Designing a minibinder against a Capnocytophaga DUF4275 family protein

The starting design was a helical minibinder of 64 residues, modelled with its first two helices against a DUF4275 family protein from Capnocytophaga, or possibly one domain of it.

Target: MAKKKRTWTSLRTEIAQLVVQLQISSEDFRPLGIDEWKVVETQIYKTFCKHQRGRYYWLWEDFSQEVVAFVPPHNPENYLTELIDAQEEIFFIFTESQNDKFWFYEGRITPVLSLIGELRHYDEFYFVSKKYEWLIAINHHDALIATGSKTEALKSIIS

Starting binder: HEAVEHLRTLFRRWLENNRDRDPELRARSFARFAESAVRFFRRQGVSPEEIRAVVERYSRLVAQ

The predicted pose of the binder on its target:
């Protein structure tokens, strides 16, 4: 019996391939394990969202705290180094289409910018403080969105 | 085949999700999205002709 192969690469596989191609160190960017991402997901919903469970395809529509949003004139990822300290370890959430799983990673923002630039055909990116103090999103409208303690920083960029 | 259908679905859903945006912002975002998608589907082995056909179709729809 012939084994039928899928004809396109999943988001998780594409990220793994790009990490190698872009020479991103595992010290700077690495996936979370199965039990780690569940805890992170639970905390994100608890801290930032109106609903604790649900298939909110666009998580940014369900934020419970103040939201500041801006559609920048340039690539939205170019602003991330103004918002996120280069040395801060954060969580990354990458999403794949409207029936997506969330794929969870951790690391530092600056090495990951080139990776984000290769993934603009996907819907959304989330960047989260490991202390759950702030969350920043780039959505499928190229909007840069902040909630939590980074709302004032984003307001300053807008003005 | 399956990759070509994924290509079409990706562009259709993008347009559905961006239809009501300001036309200039929509066109700019489409260019960024399409550039990235072209690189991806080329790597997946979708023919350049099929990719171009989809990109051209949706470029016209985005411009309306």
């Amino acid at each position: 019996m012939a084994k039928k192969k899928r004809t396109w690469t999943s988001l998780r596989t594409e990220i793994a391939q790009l990490v190698v191609q872009l020479q991103i160190s595992s010290e700077d960017f690495r996936p979370l394990g199965i039990d780690e991402w569940k805890v992170v997901e639970t905390q994100i919903y608890k801290t930032f969202c109106k609903h604790q469970r649900g298939r909110y395809y666009w998580l940014w529509e369900d934020f419970s705290q103040e939201v500041v949003a801006f559609v920048p004139p340039h690539n939205p990822e170019n602003y991330l180094t103004e918002l996120i300290d280069a040395q801060e370890e954060i969580f990354f959430i990458f999403t794949e289409s409207q029936n997506d799983k969330f794929w969870f990673y951790e690391g530092r923002i600056t090495p990951v910018l080139s990776l984000i630039g290769e993934l603009r055909h996907y819907d959304e990116f989330y960047f989260v403080s490991k202390k759950y103090e702030w969350l920043i999103a780039i959505n499928h409208h190229d909007a840069l969105i902040a909630t939590g303690s980074k709302t004032e920083a984003l307001k300053s960029i807008i003005s | 085949h399956e990759a070509v259908e994924h290509l079409r679905t990706l562009f259709r859903r993008w347009l559905e999700n961006n239809r009501d945006r300001d036309p200039e912002l929509r066109a700019r975002s489409f260019a960024r999205f399409a550039e990235s998608a072209v690189r991806f589907f080329r790597r997946q082995g979708v023919s350049p002709e099929e990719i171009r056909a989809v990109v051209e179709r949706y470029s016209r729809l985005v411009a309306q």

Binder helix 1 ran past the target's W8, Q98, W58, H140 and H141. Helix 2 reached from the target's D142 and N75, across R120 and H121, to E14 and T9. All structures and effects on binding here were computed from predictions of the complex, not measured. Edited residues always belong to the binder, and the residues they touch belong to the target.

1. L10Y/R28L/F40M came first, written L10→Y/R28→L/F40→M. L10 grazed H121, R28 grazed P72 and P73, and F40 rested on T9, E14 and H121. Computed binding went down sharply, and the model could not place the binder reliably. Losing the ring at 40 may have hurt, though the other edits could not be cleared.

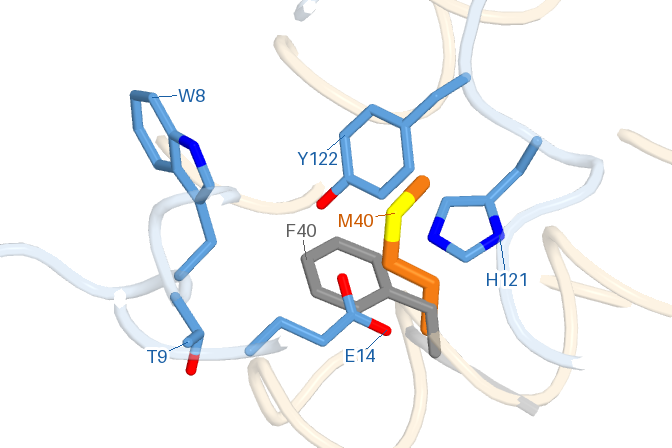
F40→M overlaid on the earlier pose near T9, E14 and H121, with the old side chain gray, the new one orange and target residues blue. Dashes in these pictures mark polar contacts in a single prediction; the text counts only contacts that most of the models share.

2. L25→Q/A37→L/F40→L changed helix 2, where L25 brushed V71, A37 brushed H121 and F40 lay against T9, E14 and H121. The variant was predicted to bind much worse, with no dependable pose. Leucine may have been a poor substitute for the flat ring at 40, or too bulky at 37.

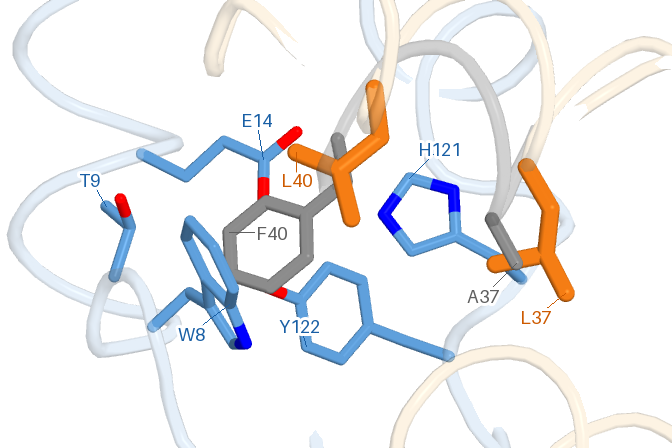
F40→L and A37→L near the target's T9, E14 and H121.

3. R28→Q/S36→T/F40→M replaced R28 at the edge of P72 and P73, F40 on T9, E14 and H121, and the closely held S36. That serine hydrogen-bonded to the E118, R120 and H121 backbone and the H121 side chain. The calculation strongly disfavored the set and left its placement uncertain. Threonine kept the hydroxyl, but its extra methyl may have crowded a tight spot.

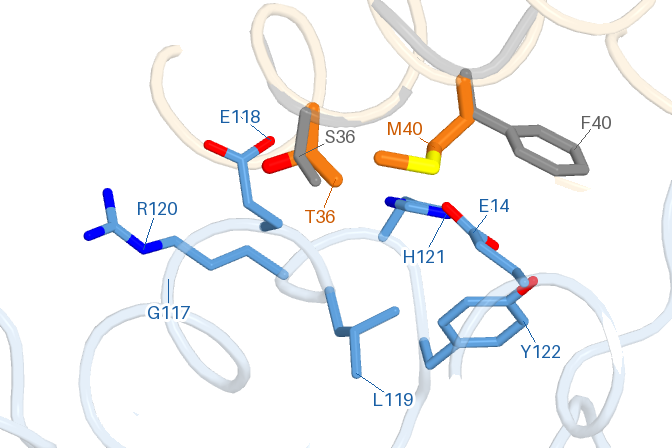
S36→T and F40→M overlaid on the earlier pose near E14, E118, R120 and H121.

4. In E2→M/R28→L/S29→Y, E2 had leaned on W8, R28 had skimmed P72 and P73, and S29 had hydrogen-bonded to D142. The edits were predicted to be very harmful, and no trustworthy complex emerged. Tyrosine's hydroxyl sits much farther out than serine's, so it plausibly overshot D142.

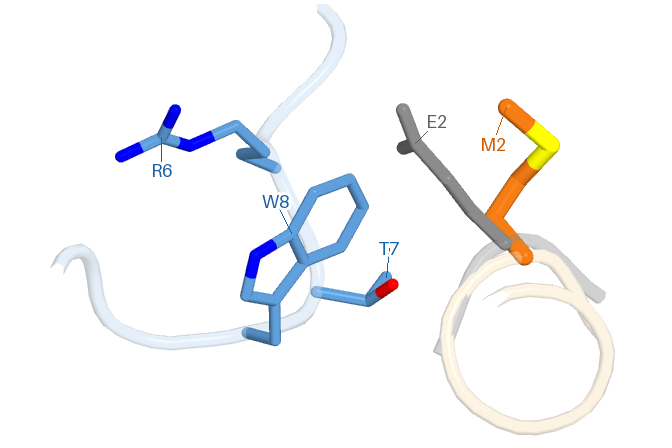
E2→M overlaid on the earlier pose beside R6, T7 and W8.

5. L25→F/R32→L/A37→S altered light contacts with V71 (L25) and H121 (A37), along with R32, which hydrogen-bonded to N75 and the P73 backbone and formed a salt bridge with D142. Computed binding fell steeply, leaving the pose unresolved. Leucine could supply none of those polar side-chain interactions, making it a likely contributor.

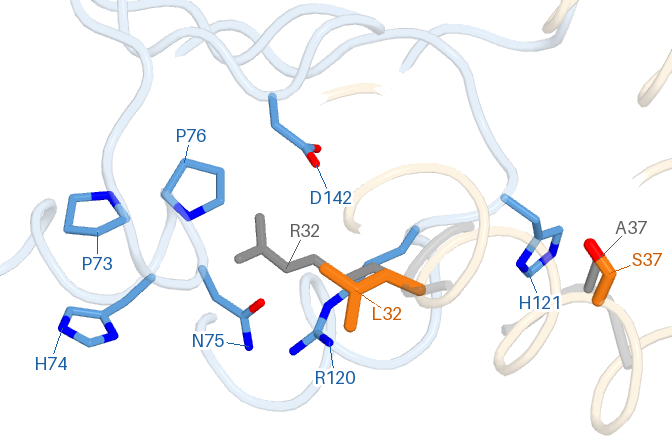
R32→L and A37→S overlaid on the earlier pose near N75, H121 and D142.

6. H6→Y/L7→I/N17→L changed helix 1, where H6 touched W8, L7 had no lasting contact and N17 lay against W58 and H140. This variant was predicted to bind better and became the running best. Y6 contacted W8, T9 and Y122 and hydrogen-bonded to Y122, I7 reached H121, and L17 kept W58 and H140. The binder's L10 gained Q98 and Y122, and its N18 bonded to the H140 backbone, while F40 left H121 and Q44 lost its bonds to T9. Better nonpolar packing against the target's rings probably helped, though no single edit could be credited.

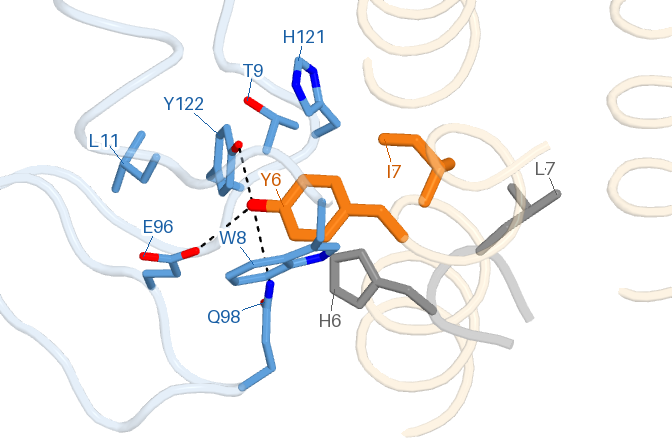
H6→Y and L7→I near the target's W8, T9, H121 and Y122.

7. N18→D/A37→L/Q44→R was made on that running best. N18 bonded to the H140 backbone, while A37 and Q44 only brushed H121 and Q17, respectively. The calculation heavily disfavored it and found no convincing pose. If N18 donated its bond to a backbone carbonyl, aspartate could not have done the same.

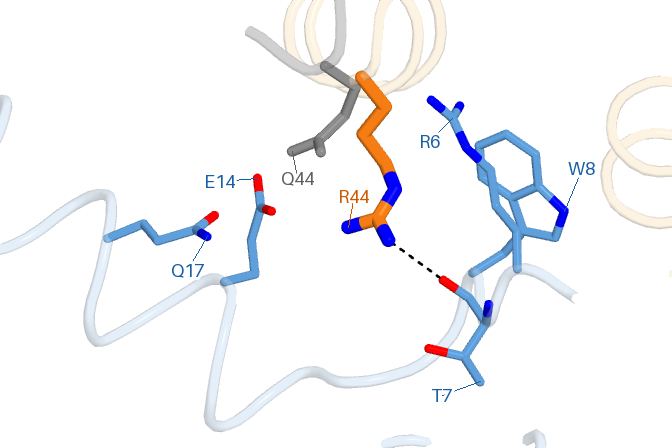
Q44→R near the target's W8, E14 and Q17.

8. R28→E/S29→L/R39→L replaced three hydrogen bonders: R28 to the P72 backbone, S29 to D142 and R39 to the G117 backbone. R39 also paired with E118, although it sat near the like-charged R120. Computed binding dropped a long way, with no reliable placement. Any relief of that repulsion was probably outweighed by losing polar anchors.

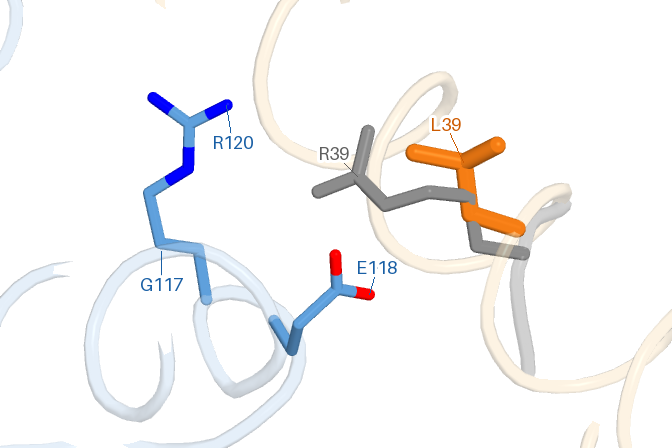
R39→L overlaid on the earlier pose beside G117, E118 and R120.

9. Y6→W/S36→L/R39→K changed Y6 on W8, T9 and Y122, S36 against E118, R120 and H121, and R39 at G117 and E118. The combination was predicted to be very harmful, and the model settled on no pose. Leucine at 36 lacked a hydroxyl and, like threonine, added bulk where there seemed to be little room.

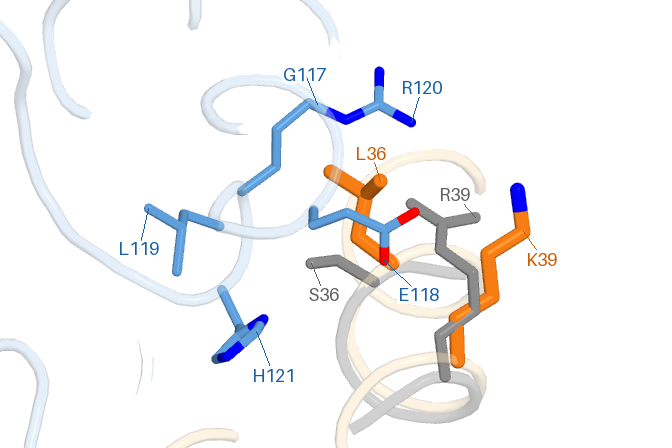
S36→L and R39→K overlaid on the earlier pose along G117 to H121.

10. R32→Y/F41→L/R57→E included two residues with no lasting target contact, F41 and helix 3's R57. R32 bonded to N75 and the H74 backbone and paired with D142, but lay against the positive R120. Computed binding went up, and this became the running best. Y32 bonded to the N75 backbone and packed against N75, P76, R120 and D142, while L41 and E57 stayed off the target. A neutral ring that still offered a hydrogen bond, without repelling R120, may have more than repaid the lost salt bridge. Indirect effects of the other edits remained possible.

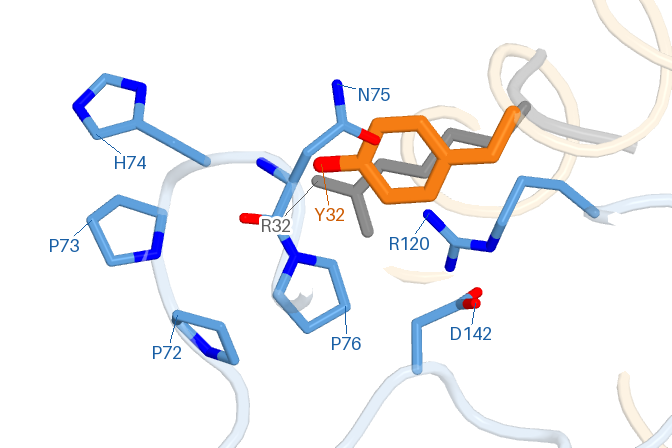
R32→Y among the target's N75, P76, R120 and D142.

11. In E2→W/L17→H/F40→S, E2 had touched T7, L17 had rested on W58 and H140, and F40 had leaned on E14. Binding was predicted to be far worse than for the running best, with the pose in doubt. Shrinking residue 40 probably removed packing, and histidine may have fitted poorly between the target's rings.

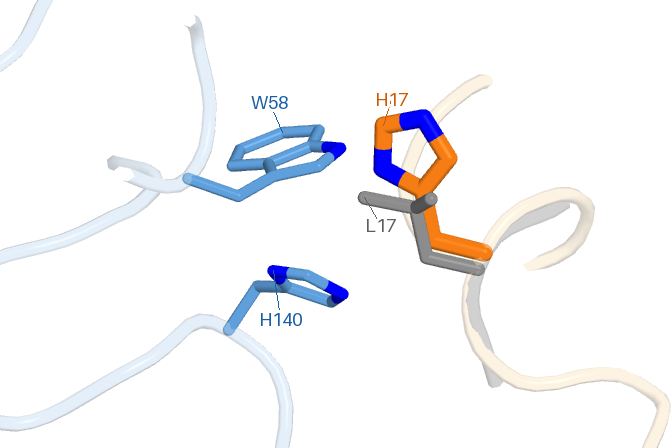
L17→H overlaid on the earlier pose beside W58 and H140.

12. R13→N/L17→T/R21→T replaced R13, which lay on W58 and bonded to S97, L17 on W58 and H140, and R21, which lay on H141 and bonded to its backbone. The calculation came out strongly against these edits and gave no firm pose. The shorter side chains probably could not cover this aromatic patch.

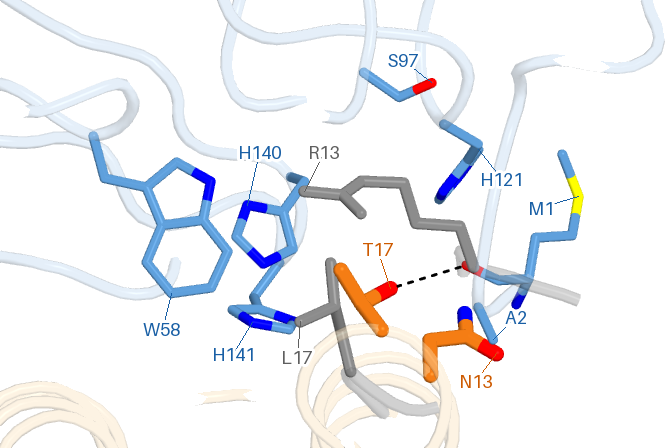
L17→T and R13→N near W58, S97, H140 and H141.

13. H1→N/Y32→N/F40→W changed H1, which had no lasting contact, Y32 on N75, P76, R120 and D142, and F40 on E14. Computed binding went down markedly. N1 stayed free, N32 held only D142, and W40 reached W8 and H121 and bonded to E14. The binder also lost Y6's packing on Y122, I7's on H121 and R28's bond to P72. The new contacts at 40 apparently did not offset the losses at 32 and elsewhere.

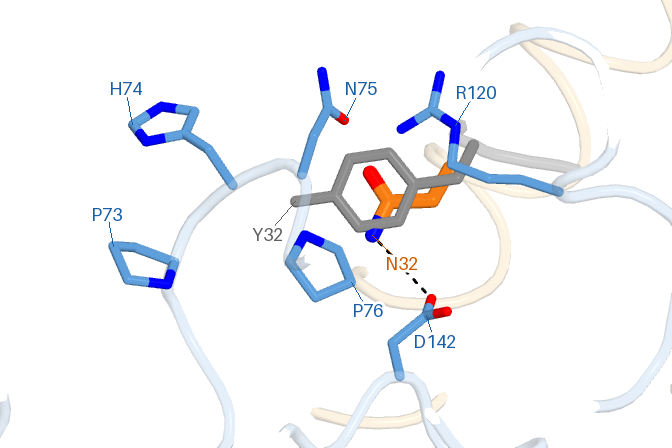
Y32→N near the target's N75, P76, R120 and D142.

14. N18→S/Y32→D/R39→Y replaced N18 at the H140 backbone, Y32 between N75, P76, R120 and D142, and R39 at G117 and E118. The variant was predicted to bind far worse and could not be placed with confidence. Aspartate would have brought negative charge near D142, and tyrosine could not form the E118 salt bridge.

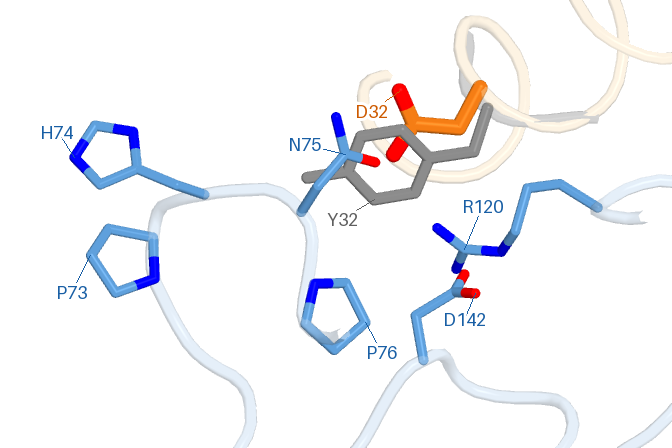
Y32→D overlaid on the earlier pose near N75, R120 and D142.

15. R21→H/F33→Q/G45→L involved R21 on H141, F33 on H121 and G45, a loop residue with no lasting contact. It was strongly disfavored by the calculation. H21 still touched H141 but lost the backbone bond, Q33 touched R120 instead of H121, and L45 stayed off the target. Y32 lost D142, although the binder's R13 gained Q98 and its W14 bonded to the H140 backbone. Loosening the hold on H121 and H141 probably hurt, and replacing glycine may have strained the loop.

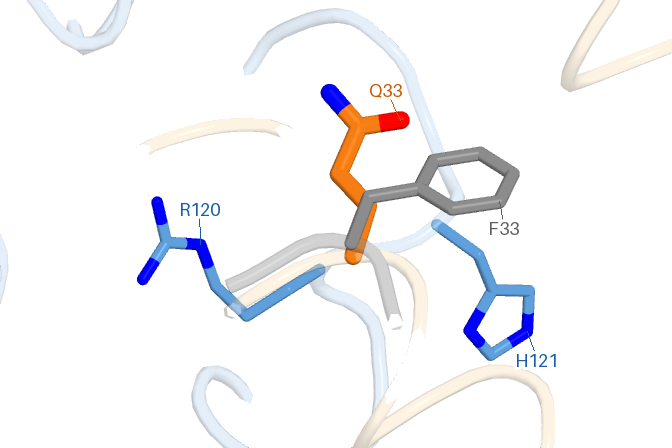
F33→Q beside the target's R120 and H121.

16. In H1→N/R39→K/Q44→S, only R39 had steady contacts, with E118 and the G117 backbone. The set was predicted to be very harmful, with no dependable pose. Lysine kept the charge, so arginine's reach and extra hydrogen-bond donors may have mattered, though the edit was never tested alone.

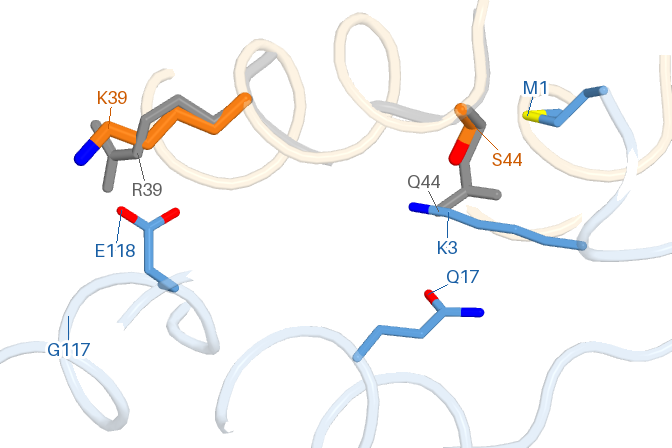
R39→K and Q44→S overlaid on the earlier pose near Q17, G117 and E118.

17. E2→K/Y6→H/Y32→W changed E2 on T7, Y6 with its bond to Y122, and Y32 with its packing and bond at N75. Computed binding fell sharply, and the placement became unreliable. Histidine at 6 had not reached Y122 in the starting design, and tryptophan may have been the wrong shape for the site at 32.

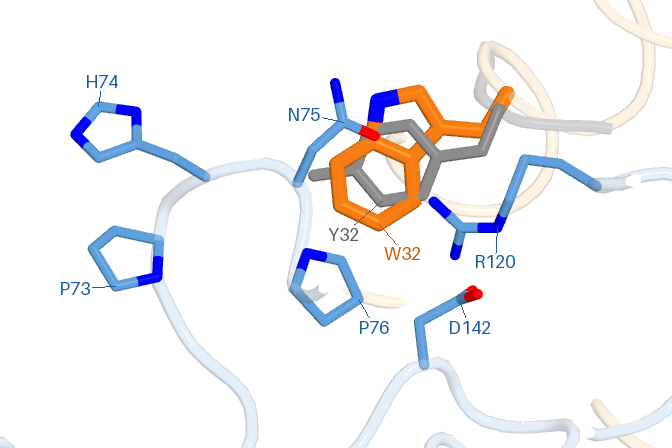
Y32→W overlaid on the earlier pose near N75, P76, R120 and D142.

The best design overall came from trial 10 and carried H6→Y/L7→I/N17→L/R32→Y/F41→L/R57→E. It had a confidently modelled interface and was predicted to bind far better than the start.

Final binder: HEAVEYIRTLFRRWLELNRDRDPELRARSFAYFAESAVRFLRRQGVSPEEIRAVVEEYSRLVAQ

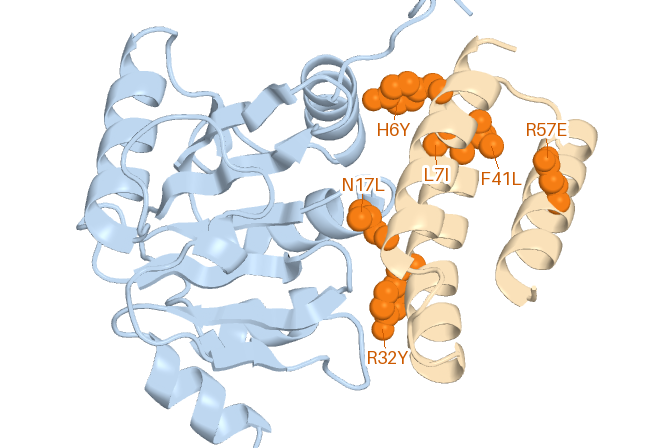
The final complex, with the target pale blue, the binder pale orange and side chains that differ from the start as orange spheres.

Because edits always came in groups, the preferences at single positions remained inferences. On binder helix 1, the predictions favored covering the target's rings: tyrosine at 6 for Y122, aliphatic residues at 7 and 10 for H121, and leucine at 17 for W58 and H140. Around these, R13, N18 and R21 supplied hydrogen bonds to S97, H140 and H141.

On helix 2, they favored tyrosine at 32 between N75 and R120, phenylalanines at 33 and 40 against H121 and E14, and small serines at 29 and 36 for D142 and the backbone around R120. Arginines at 39 and 43 suited the acidic E118 and E14. The predictions argued against bulk at 29, 36 or 37, short or acidic side chains at 32, and replacing F40 or R39, even with a similar residue.